# Fitting a minibinder to the strands of a cupin protein

A surface built largely from β-strands poses a mixed chemical problem. Nonpolar side chains lie beside charged ones and beside backbone groups that need hydrogen-bond partners, so a binder has to cover the greasy parts without stranding the polar ones. Here the target was a cupin domain-containing protein from Eubacteriales, and the binder was a 94-residue miniprotein.

All structures and outcomes were computed rather than measured, with each mutation judged by how a predictive model rated the interface.

Target sequence: MDIIKNKDIIPSICEKCHDGEGTLLCKSLLTDLCCETLNFMHSDYMPAGVSIGLHKHEGNEEIYYLVSGKGIITCDDKEYEMKAGDISICRIGHSHAFKATDDCILIVIGSKWGEKL

Starting binder: GDDDDDFYYVVQIRKKKKKKKDKKKISKSDVISAKDFLKDRADDLYFGPESSKVFAIFKSKKKAEKARKNYDNDDSELMMAKFKKKNLERFLKQ

Predicted starting complex, target first:
């Protein structure tokens, strides 16, 4: 049984994530080494104006859970507003992007490669 | 720039860009060197040699820039970014 203490995780600086704008901080909460079906879980601090650029998931899916703040999620060619508590899922074969419009904390969870249902 | 009381300047070690394919992570010795260099210069320091991470906080932009400029290593360099103090503190304490 593993207990991960968020406060003990040292962040990494990520500049222009997926060719987005600005700089975010990322805490790698879970990695593929500690998970059987998940690839990772991150907590990202994204100041207003920072973005994760549009990118496609070829063989895995990703969840964005917005813990605090507000932003715009791009799902393929459409944009939607997200506020605290909202969740976006990008399924296999689809693309997504996220732009923080307020200072955000965003949880990102990615699966290992799987088959589209 | 500004030494605004609302901001911290974060400094972290990263691997220098090389002309050839480079997939190696920053060595433990480089992480220790950065930690030793930063511990007497930064206002706060987070150190994880097993995770190959050093994360330093400066209240002064000028001190952070001076540290980045004066750090001399063949394979690694310091990078700097600016974050709001309250948001950074909240994120670190999550």
């Amino acid at each position: 049984m593993d207990i991960i203490k968020n406060k003990d995780i040292i962040p990494s600086i990520c500049e222009k994530c997926h060719d987005g704008e600005g700089t975010l901080l990322c805490k790698s909460l879970l990695t593929d080494l500690c998970c059987e079906t998940l690839n990772f879980m991150h907590s990202d601090y994204m100041p207003a104006g920072v973005s994760i650029g549009l990118h496609k998931h070829e063989g895995n899916e990703e969840i964005y859970y917005l813990v605090s703040g507000k932003g715009i999620i791009t799902c393929d060619d459409k944009e939607y507003e997200m506020k605290a508590g909202d969740i976006s899922i990008c399924r296999i074969g689809h693309s997504h992007a996220f732009k923080a419009t307020d200072d955000c904390i965003l949880i990102v969870i990615g699966s290992k490669w799987g088959e589209k249902l | 720039g500004d030494d605004d009381d609302d901001f911290y300047y974060v400094v972290q070690i990263r691997k220098k860009k090389k002309k050839k394919k480079d997939k190696k992570k920053i060595s433990k010795s480089d992480v220790i060197s950065a930690k030793d260099f930063l511990k007497d210069r930064a206002d706060d320091l987070y150190f994880g040699p097993e995770s190959s991470k050093v994360f330093a906080i400066f209240k002064s932009k000028k001190k952070a820039e001076k540290a980045r400029k004066n750090y001399d290593n063949d394979d690694s360099e310091l990078m700097m970014a600016k974050f709001k103090k309250k948001n950074l503190e909240r994120f670190l304490k999550q």

Each round mutated the baseline, meaning the best design up to that point, and was compared with it.

## Round 1: Ser51Gln

Ser51, in a binder loop, only grazed the target's Ile10. With glutamine there, computed binding went up, and this became the baseline. Gln51 lay against Ile10 and hydrogen-bonded to the target backbone at Asp8 and Ile10. Its longer side chain probably reached polar groups that serine could not.

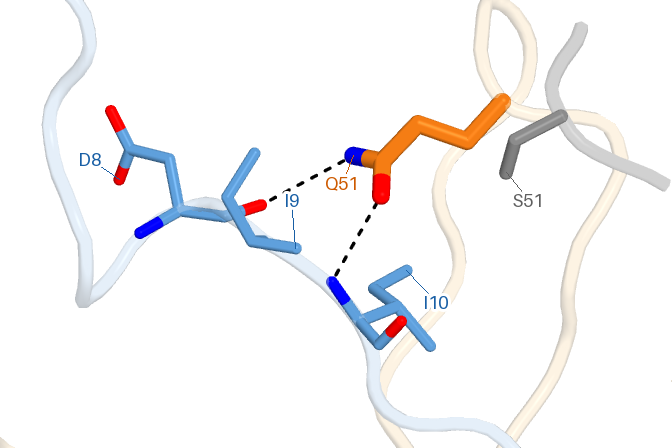
Ser51Gln beside target Asp8, Ile9 and Ile10, with the old side chain gray, the new one orange and target residues blue. Each close-up shows one of several predicted models, with close polar atoms joined by dashes; the description keeps to bonds found in a majority of the models.

## Round 2: Asn87Pro/Lys93Glu

Both positions lie in the binder's fourth helix. Asn87 rested on the target's Tyr45 and hydrogen-bonded to it and to Asp103, while Lys93 brushed the target's Lys7.

The pair was predicted to be tolerated, with no real gain, so the baseline stayed. Pro87 kept the Tyr45 contact without the hydrogen bonds, and Glu93 remained peripheral. Binder Gln51 also lost its contacts. Asparagine's bonds seemed dispensable, although opposing effects could have cancelled.

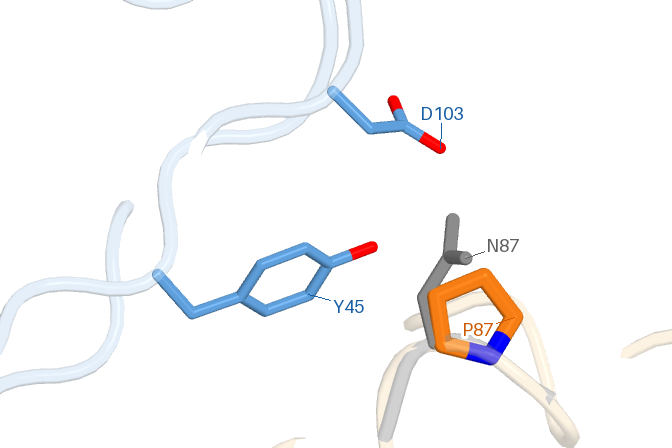
Asn87Pro with target Tyr45 and Asp103.

## Round 3: Asp4Glu/Phe91Tyr

Asp4, in the binder's first helix, had no lasting target contact. Phe91, in the fourth, sat among the target's Pro11, Leu25, Lys27, Ser43, Asp44, Tyr45 and Ile105, with its backbone hydrogen-bonded to Lys27.

The modelled interaction got stronger, and both mutations were carried forward. Glu4 still had no partner. Tyr91 kept most of the ring's contacts and added hydrogen bonds to the target backbone at Lys27 and Ser43. A hydroxyl satisfying backbone groups beside a nonpolar patch is a plausible explanation, though neither mutation was tested alone.

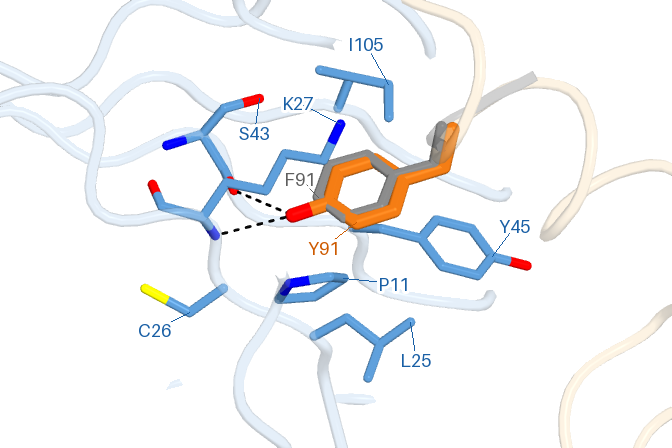
Phe91Tyr among target residues including Pro11, Leu25, Lys27, Ser43 and Tyr45.

## Round 4: Tyr91Thr/Leu92Ile

The binder's Tyr91 occupied the pocket just described. Neighboring Leu92 touched the target's Pro11 and bonded through its backbone to Lys27.

Computed binding went down sharply, and the pair was dropped. Both backbone bonds to Lys27 survived, but Thr91 otherwise reached only Pro11 and Leu25, and Ile92 left Pro11. An underfilled pocket may have been responsible, but the isoleucine could also have contributed.

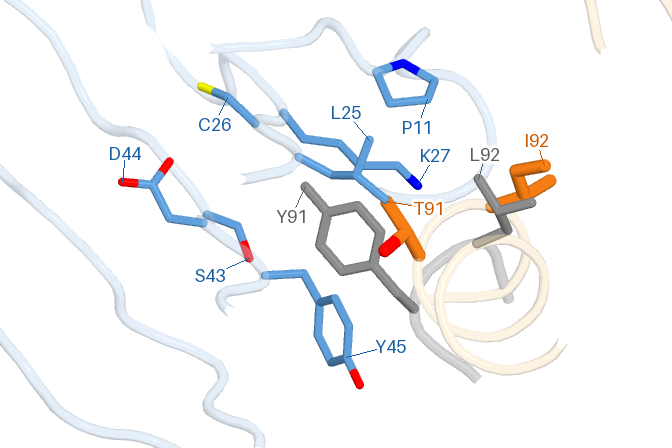
Tyr91Thr/Leu92Ile with target residues including Pro11, Leu25, Lys27 and Tyr45.

## Round 5: Asn87Glu

Binder Asn87 still hydrogen-bonded to the target's Tyr45 and Asp103. Replacing it with glutamate left computed binding about level, and the baseline was retained.

Glu87 leaned on Tyr45 but brought a negative charge near Asp103. Meanwhile binder Lys84 formed a salt bridge with that aspartate, perhaps offsetting the repulsion. Again, asparagine's hydrogen bonds appeared inessential.

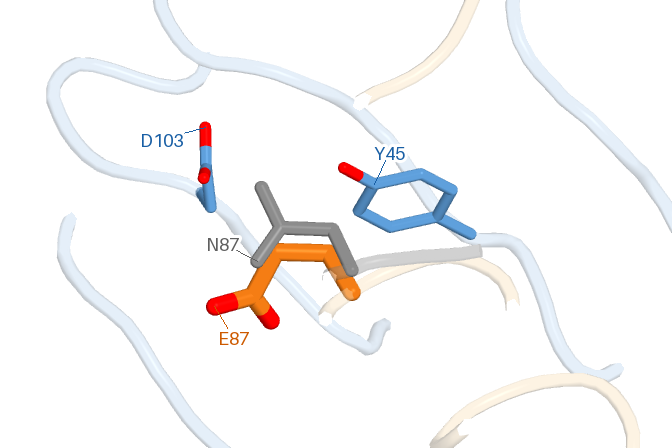
Asn87Glu beside target Tyr45 and Asp103.

## Round 6: Phe55Ala/Ala81Pro

Phe55, on the binder's third strand, covered the target's Pro11 and Leu25. Ala81, on the fourth, touched the target's Ile13.

This combination was predicted to be severely damaging and was discarded. Ala55 had no persistent contact, while Pro81 met Ile13 and Thr23. Binder Gln12 and Gln51 lost hydrogen bonds to the target backbone, although binder Val54 gained one. Removing the ring likely uncovered nonpolar surface, and proline, lacking a backbone NH, may have disturbed the sheet. Either could account for the loss.

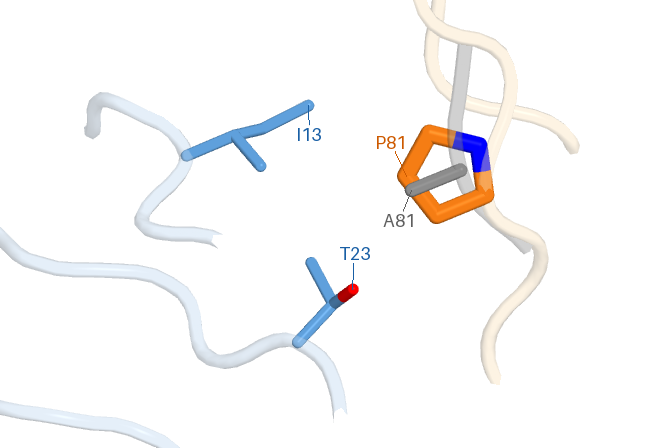
Ala81Pro with target Ile13 and Thr23.

## Round 7: Phe83Val

Phe83, on the binder's fourth strand, lay across the target's Leu25, Tyr45 and Pro47. With valine, the modelled interaction got much weaker, so phenylalanine stayed.

The variant could not be placed reliably on the target, leaving no new contacts to interpret. Valine is hydrophobic and suits strands, so the likely shortcoming was its inability to span the same patch.

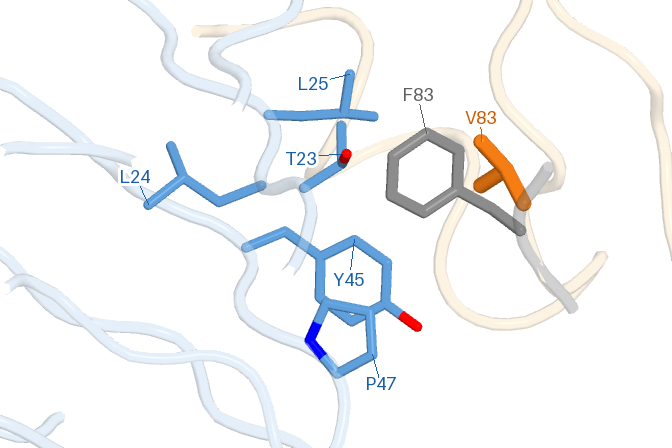
Phe83Val, laid onto the earlier design's pose, with target residues including Leu25, Tyr45 and Pro47.

## Round 8: Phe47Gly

Phe47, on the binder's second strand, made only glancing contact with the target's Ile10. Computed binding fell steeply with glycine, which was not kept.

Gly47 had no stable target contact, and so small a direct loss does not explain the result. Elsewhere, binder Gln12 and Gln51 lost hydrogen bonds, and binder Arg14 lost its salt bridge to target Glu15. Perhaps the ring supported the binder's own sheet, which flexible glycine loosened.

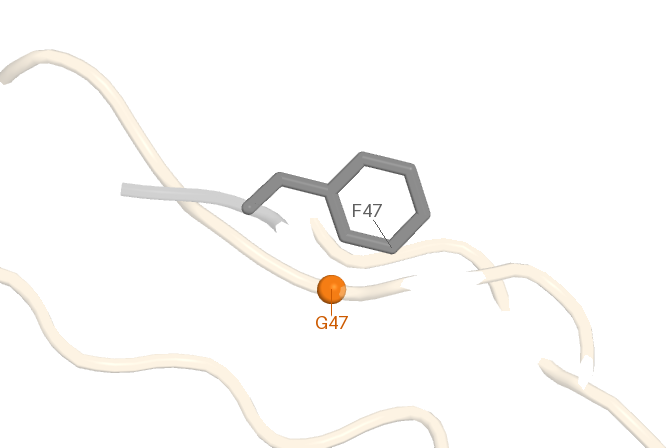
Phe47Gly, with the old binder laid onto the new pose and no target residue near enough to draw.

## Round 9: Tyr91Val

Binder Tyr91 combined broad ring contacts with hydrogen bonds to the target backbone at Lys27 and Ser43. Valine was predicted to be highly damaging, and the baseline stood.

Val91 retained only contact with target Tyr45 and its own backbone bond to Lys27, while binder Leu92 lost its bond to Lys27. This isolated mutation suggests that a small hydrophobic group cannot replace the ring's reach and hydroxyl.

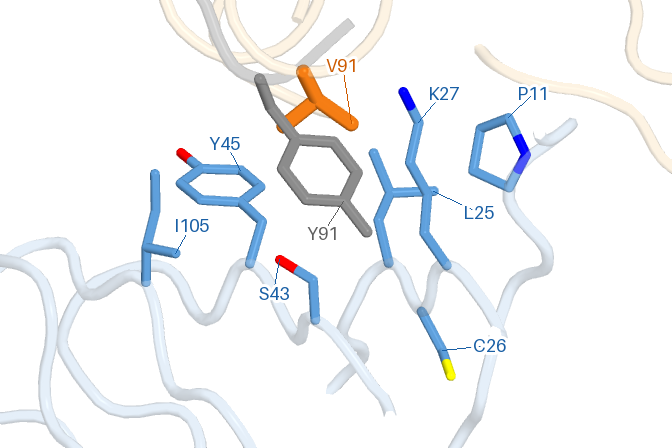
Tyr91Val among target residues including Pro11, Leu25, Lys27, Ser43 and Tyr45.

## Round 10: Gly48Val/Lys53Ser

Gly48, on the binder's second strand, skimmed the target's Ile10. Lys53, on the third, lay along Ile10 and hydrogen-bonded to its backbone and to target Ser12.

The modelled interaction got weaker, and neither mutation was adopted. Val48 did settle against Ile10, but Ser53 scarcely reached Ile10 or Pro11, and binder Gln51 lost its contacts. Lysine offers a long nonpolar stem with a hydrogen-bond donor at its tip, and losing both may have outweighed anything valine added.

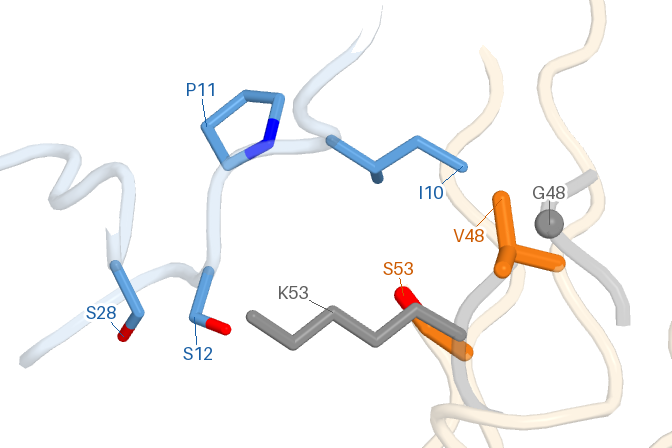
Gly48Val/Lys53Ser with target Ile10, Pro11, Ser12 and Ser28.

## Round 11: Val10Leu

Val10, on the binder's first strand, rested against the target's Ile13. Computed binding went down with leucine, so valine remained.

Leu10 contacted target Leu25 instead. Binder Phe55 picked up Ile13, but binder Tyr91 lost Pro11 and Asn87 lost its hydrogen bond to Tyr45. The extra bulk seems to have rearranged an already close fit.

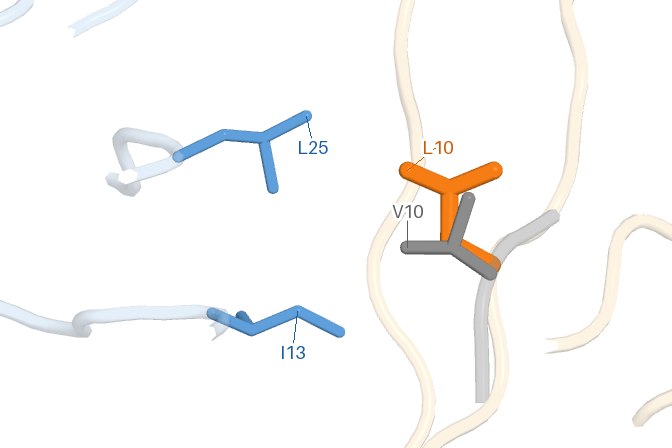
Val10Leu with target Ile13 and Leu25.

## Round 12: Lys53Asp/Phe83Leu

Binder Lys53 engaged the target's Ile10 and Ser12, while Phe83 covered Leu25, Tyr45 and Pro47. Changing both made the modelled interaction far weaker, and the baseline was unchanged.

Asp53 had no regular contact, and Leu83 kept Leu25 and Tyr45 but missed Pro47. Binder Arg14's salt bridge and Gln51's hydrogen bonds also disappeared. Short aspartate cannot replace lysine as a donor, and leucine covers less than phenylalanine, so both may have contributed.

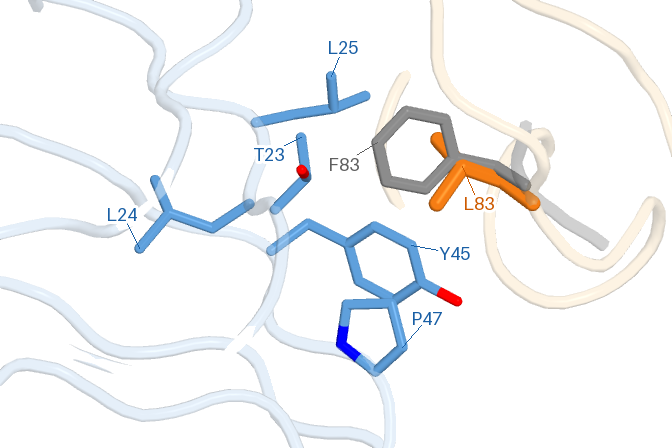
Phe83Leu with target residues including Leu25, Tyr45 and Pro47.

## Round 13: Asn87Met/Tyr91Trp

Binder Asn87 bonded to the target's Tyr45 and Asp103, and Tyr91 to the backbone of Lys27 and Ser43. The two larger replacements were predicted to be damaging and were set aside.

Met87 touched Tyr45, Asp103 and Ile105. Trp91 spread further, reaching Cys26 and Asp44, and hydrogen-bonded to Ser43, but lacked tyrosine's bonds to the target backbone. Wider contact may not have compensated for those bonds, though methionine's share is unknown.

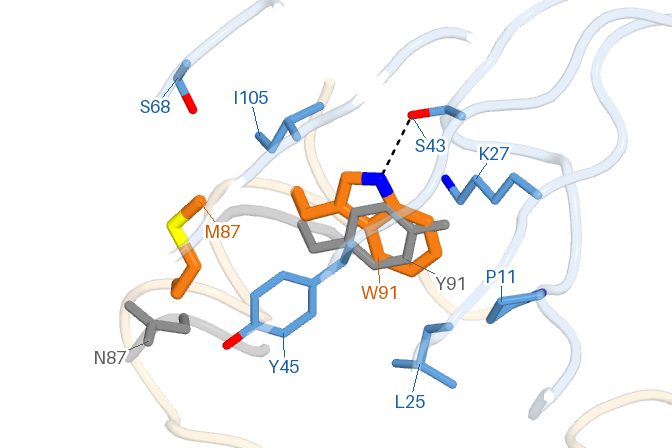
Asn87Met/Tyr91Trp with target residues including Leu25, Lys27, Ser43, Tyr45 and Ile105.

## Round 14: Gly48Ser/Asn87Pro

Binder Gly48 had only fleeting contact with the target's Ile10, and Asn87 bridged Tyr45 and Asp103. This pairing was predicted to be advantageous and became the baseline.

Ser48 now sat against Ile10, while Pro87 touched Tyr45 without hydrogen bonds. Both replacements restrict the backbone and may have steadied the binder. Proline's neutral showing in round 2 hints at a role for serine, but it had a different partner and baseline there, so the credit cannot be assigned.

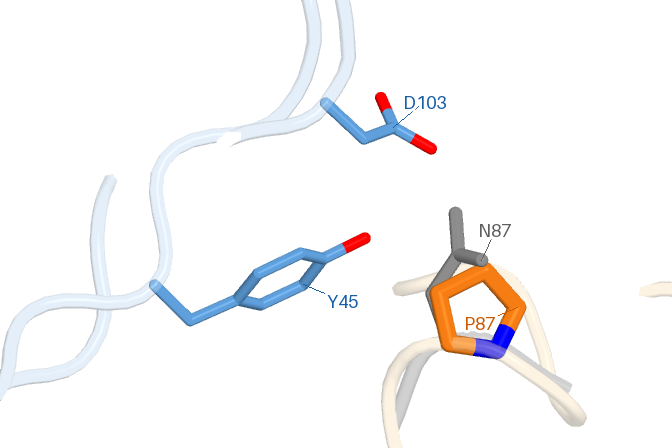
Asn87Pro beside target Tyr45 and Asp103.

## Round 15: Phe83Tyr/Leu92Phe

Binder Phe83 covered the target's Leu25, Tyr45 and Pro47, while Leu92 touched Pro11 and bonded through its backbone to Lys27. Computed binding went down, and both mutations were rejected.

All those contacts persisted, and Tyr83 even added a hydrogen bond to the backbone of target Thr23. The contacts therefore do not explain the decline. Burying a hydroxyl or accommodating a bulkier residue 92 might have carried a cost.

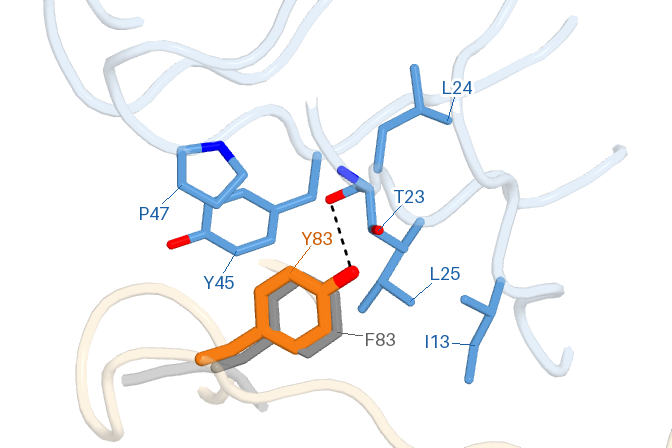
Phe83Tyr with target residues including Thr23, Leu25, Tyr45 and Pro47.

## Round 16: Gln12Arg/Phe47Met

Gln12, on the binder's first strand, lay against the target's Ile13 and hydrogen-bonded to the backbone of Pro11 and Ile13. Binder Phe47 just brushed Ile10.

The modelled interaction weakened greatly, so the baseline held. Arg12 kept the Ile13 contact but not the hydrogen bonds, and Met47 stayed marginal. Binder Ser48 lost Ile10, and Gln51 lost its backbone partners. Glutamine's amide both donates and accepts hydrogen bonds, which may suit exposed backbone better than arginine, a donor only. Losing Phe47's ring could also have mattered, as in round 8.

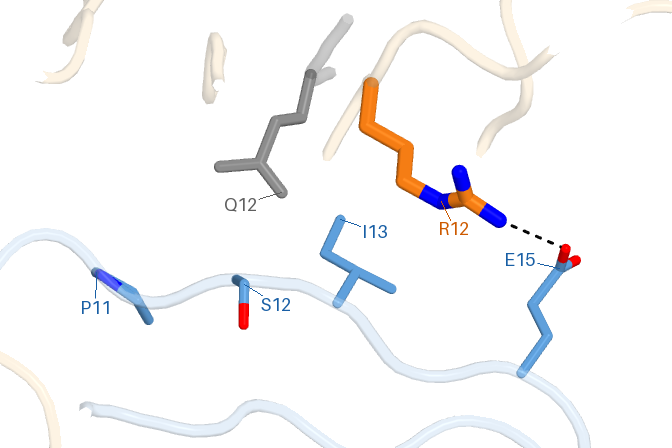
Gln12Arg with target Pro11, Ser12, Ile13 and Glu15.

## Round 17: Tyr91Glu

In this baseline, binder Tyr91 filled its pocket and hydrogen-bonded to the target backbone at Leu25, Lys27 and Ser43. Glutamate sent computed binding far down and was not retained.

Glu91 touched Leu25 and Tyr45 and kept its own backbone bond to Lys27, but formed no salt bridge with that lysine. Binder Leu92 lost its Lys27 bond. A carboxylate is probably a poor substitute for a ring in these largely nonpolar surroundings.

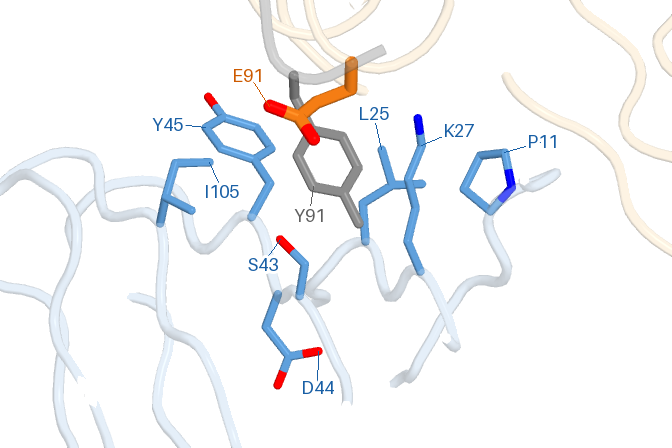
Tyr91Glu among target residues including Pro11, Leu25, Lys27, Ser43 and Tyr45.

## What the predictions favor

The best design came from round 14 and carried Asp4Glu/Gly48Ser/Ser51Gln/Asn87Pro/Phe91Tyr. Its interface was modelled with confidence, and its computed binding was far above that of the start.

Final binder: GDDEDDFYYVVQIRKKKKKKKDKKKISKSDVISAKDFLKDRADDLYFSPEQSKVFAIFKSKKKAEKARKNYDNDDSELMMAKFKKKPLERYLKQ

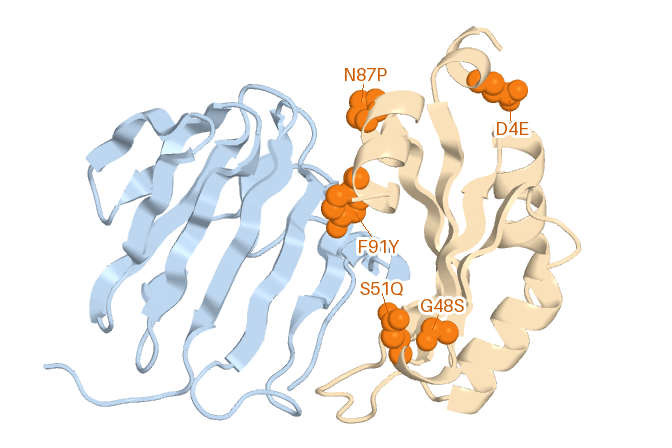
The final complex, with the target pale blue, the binder pale orange and side chains that differ from the start shown as orange spheres.

The predictions favor aromatic cover for the target's nonpolar patch around Pro11, Leu25, Tyr45 and Pro47. Binder position 91 did best with tyrosine, whose hydroxyl can reach the target backbone, and position 83 with phenylalanine. Phe55 and Leu92 completed the cover, though they were changed only in pairs.

Along the target's Asp8 to Ile13 stretch, the models favor long side chains that can hydrogen-bond to backbone: binder Gln51, and probably Gln12 and Lys53. Compact binder Val10 suited target Ile13, Ser48 sat against Ile10, and Arg14 paired with Glu15. Binder position 87 was more permissive, with proline or glutamate able to rest on target Tyr45.

The predictions argue against shrinking the rings at binder positions 83 and 91, putting a negative charge at 91, or stripping away Phe47 because it seems peripheral. They also discourage adding bulk simply to gain contact, since variants carrying Leu10, Trp91 or Phe92 all had lower computed binding.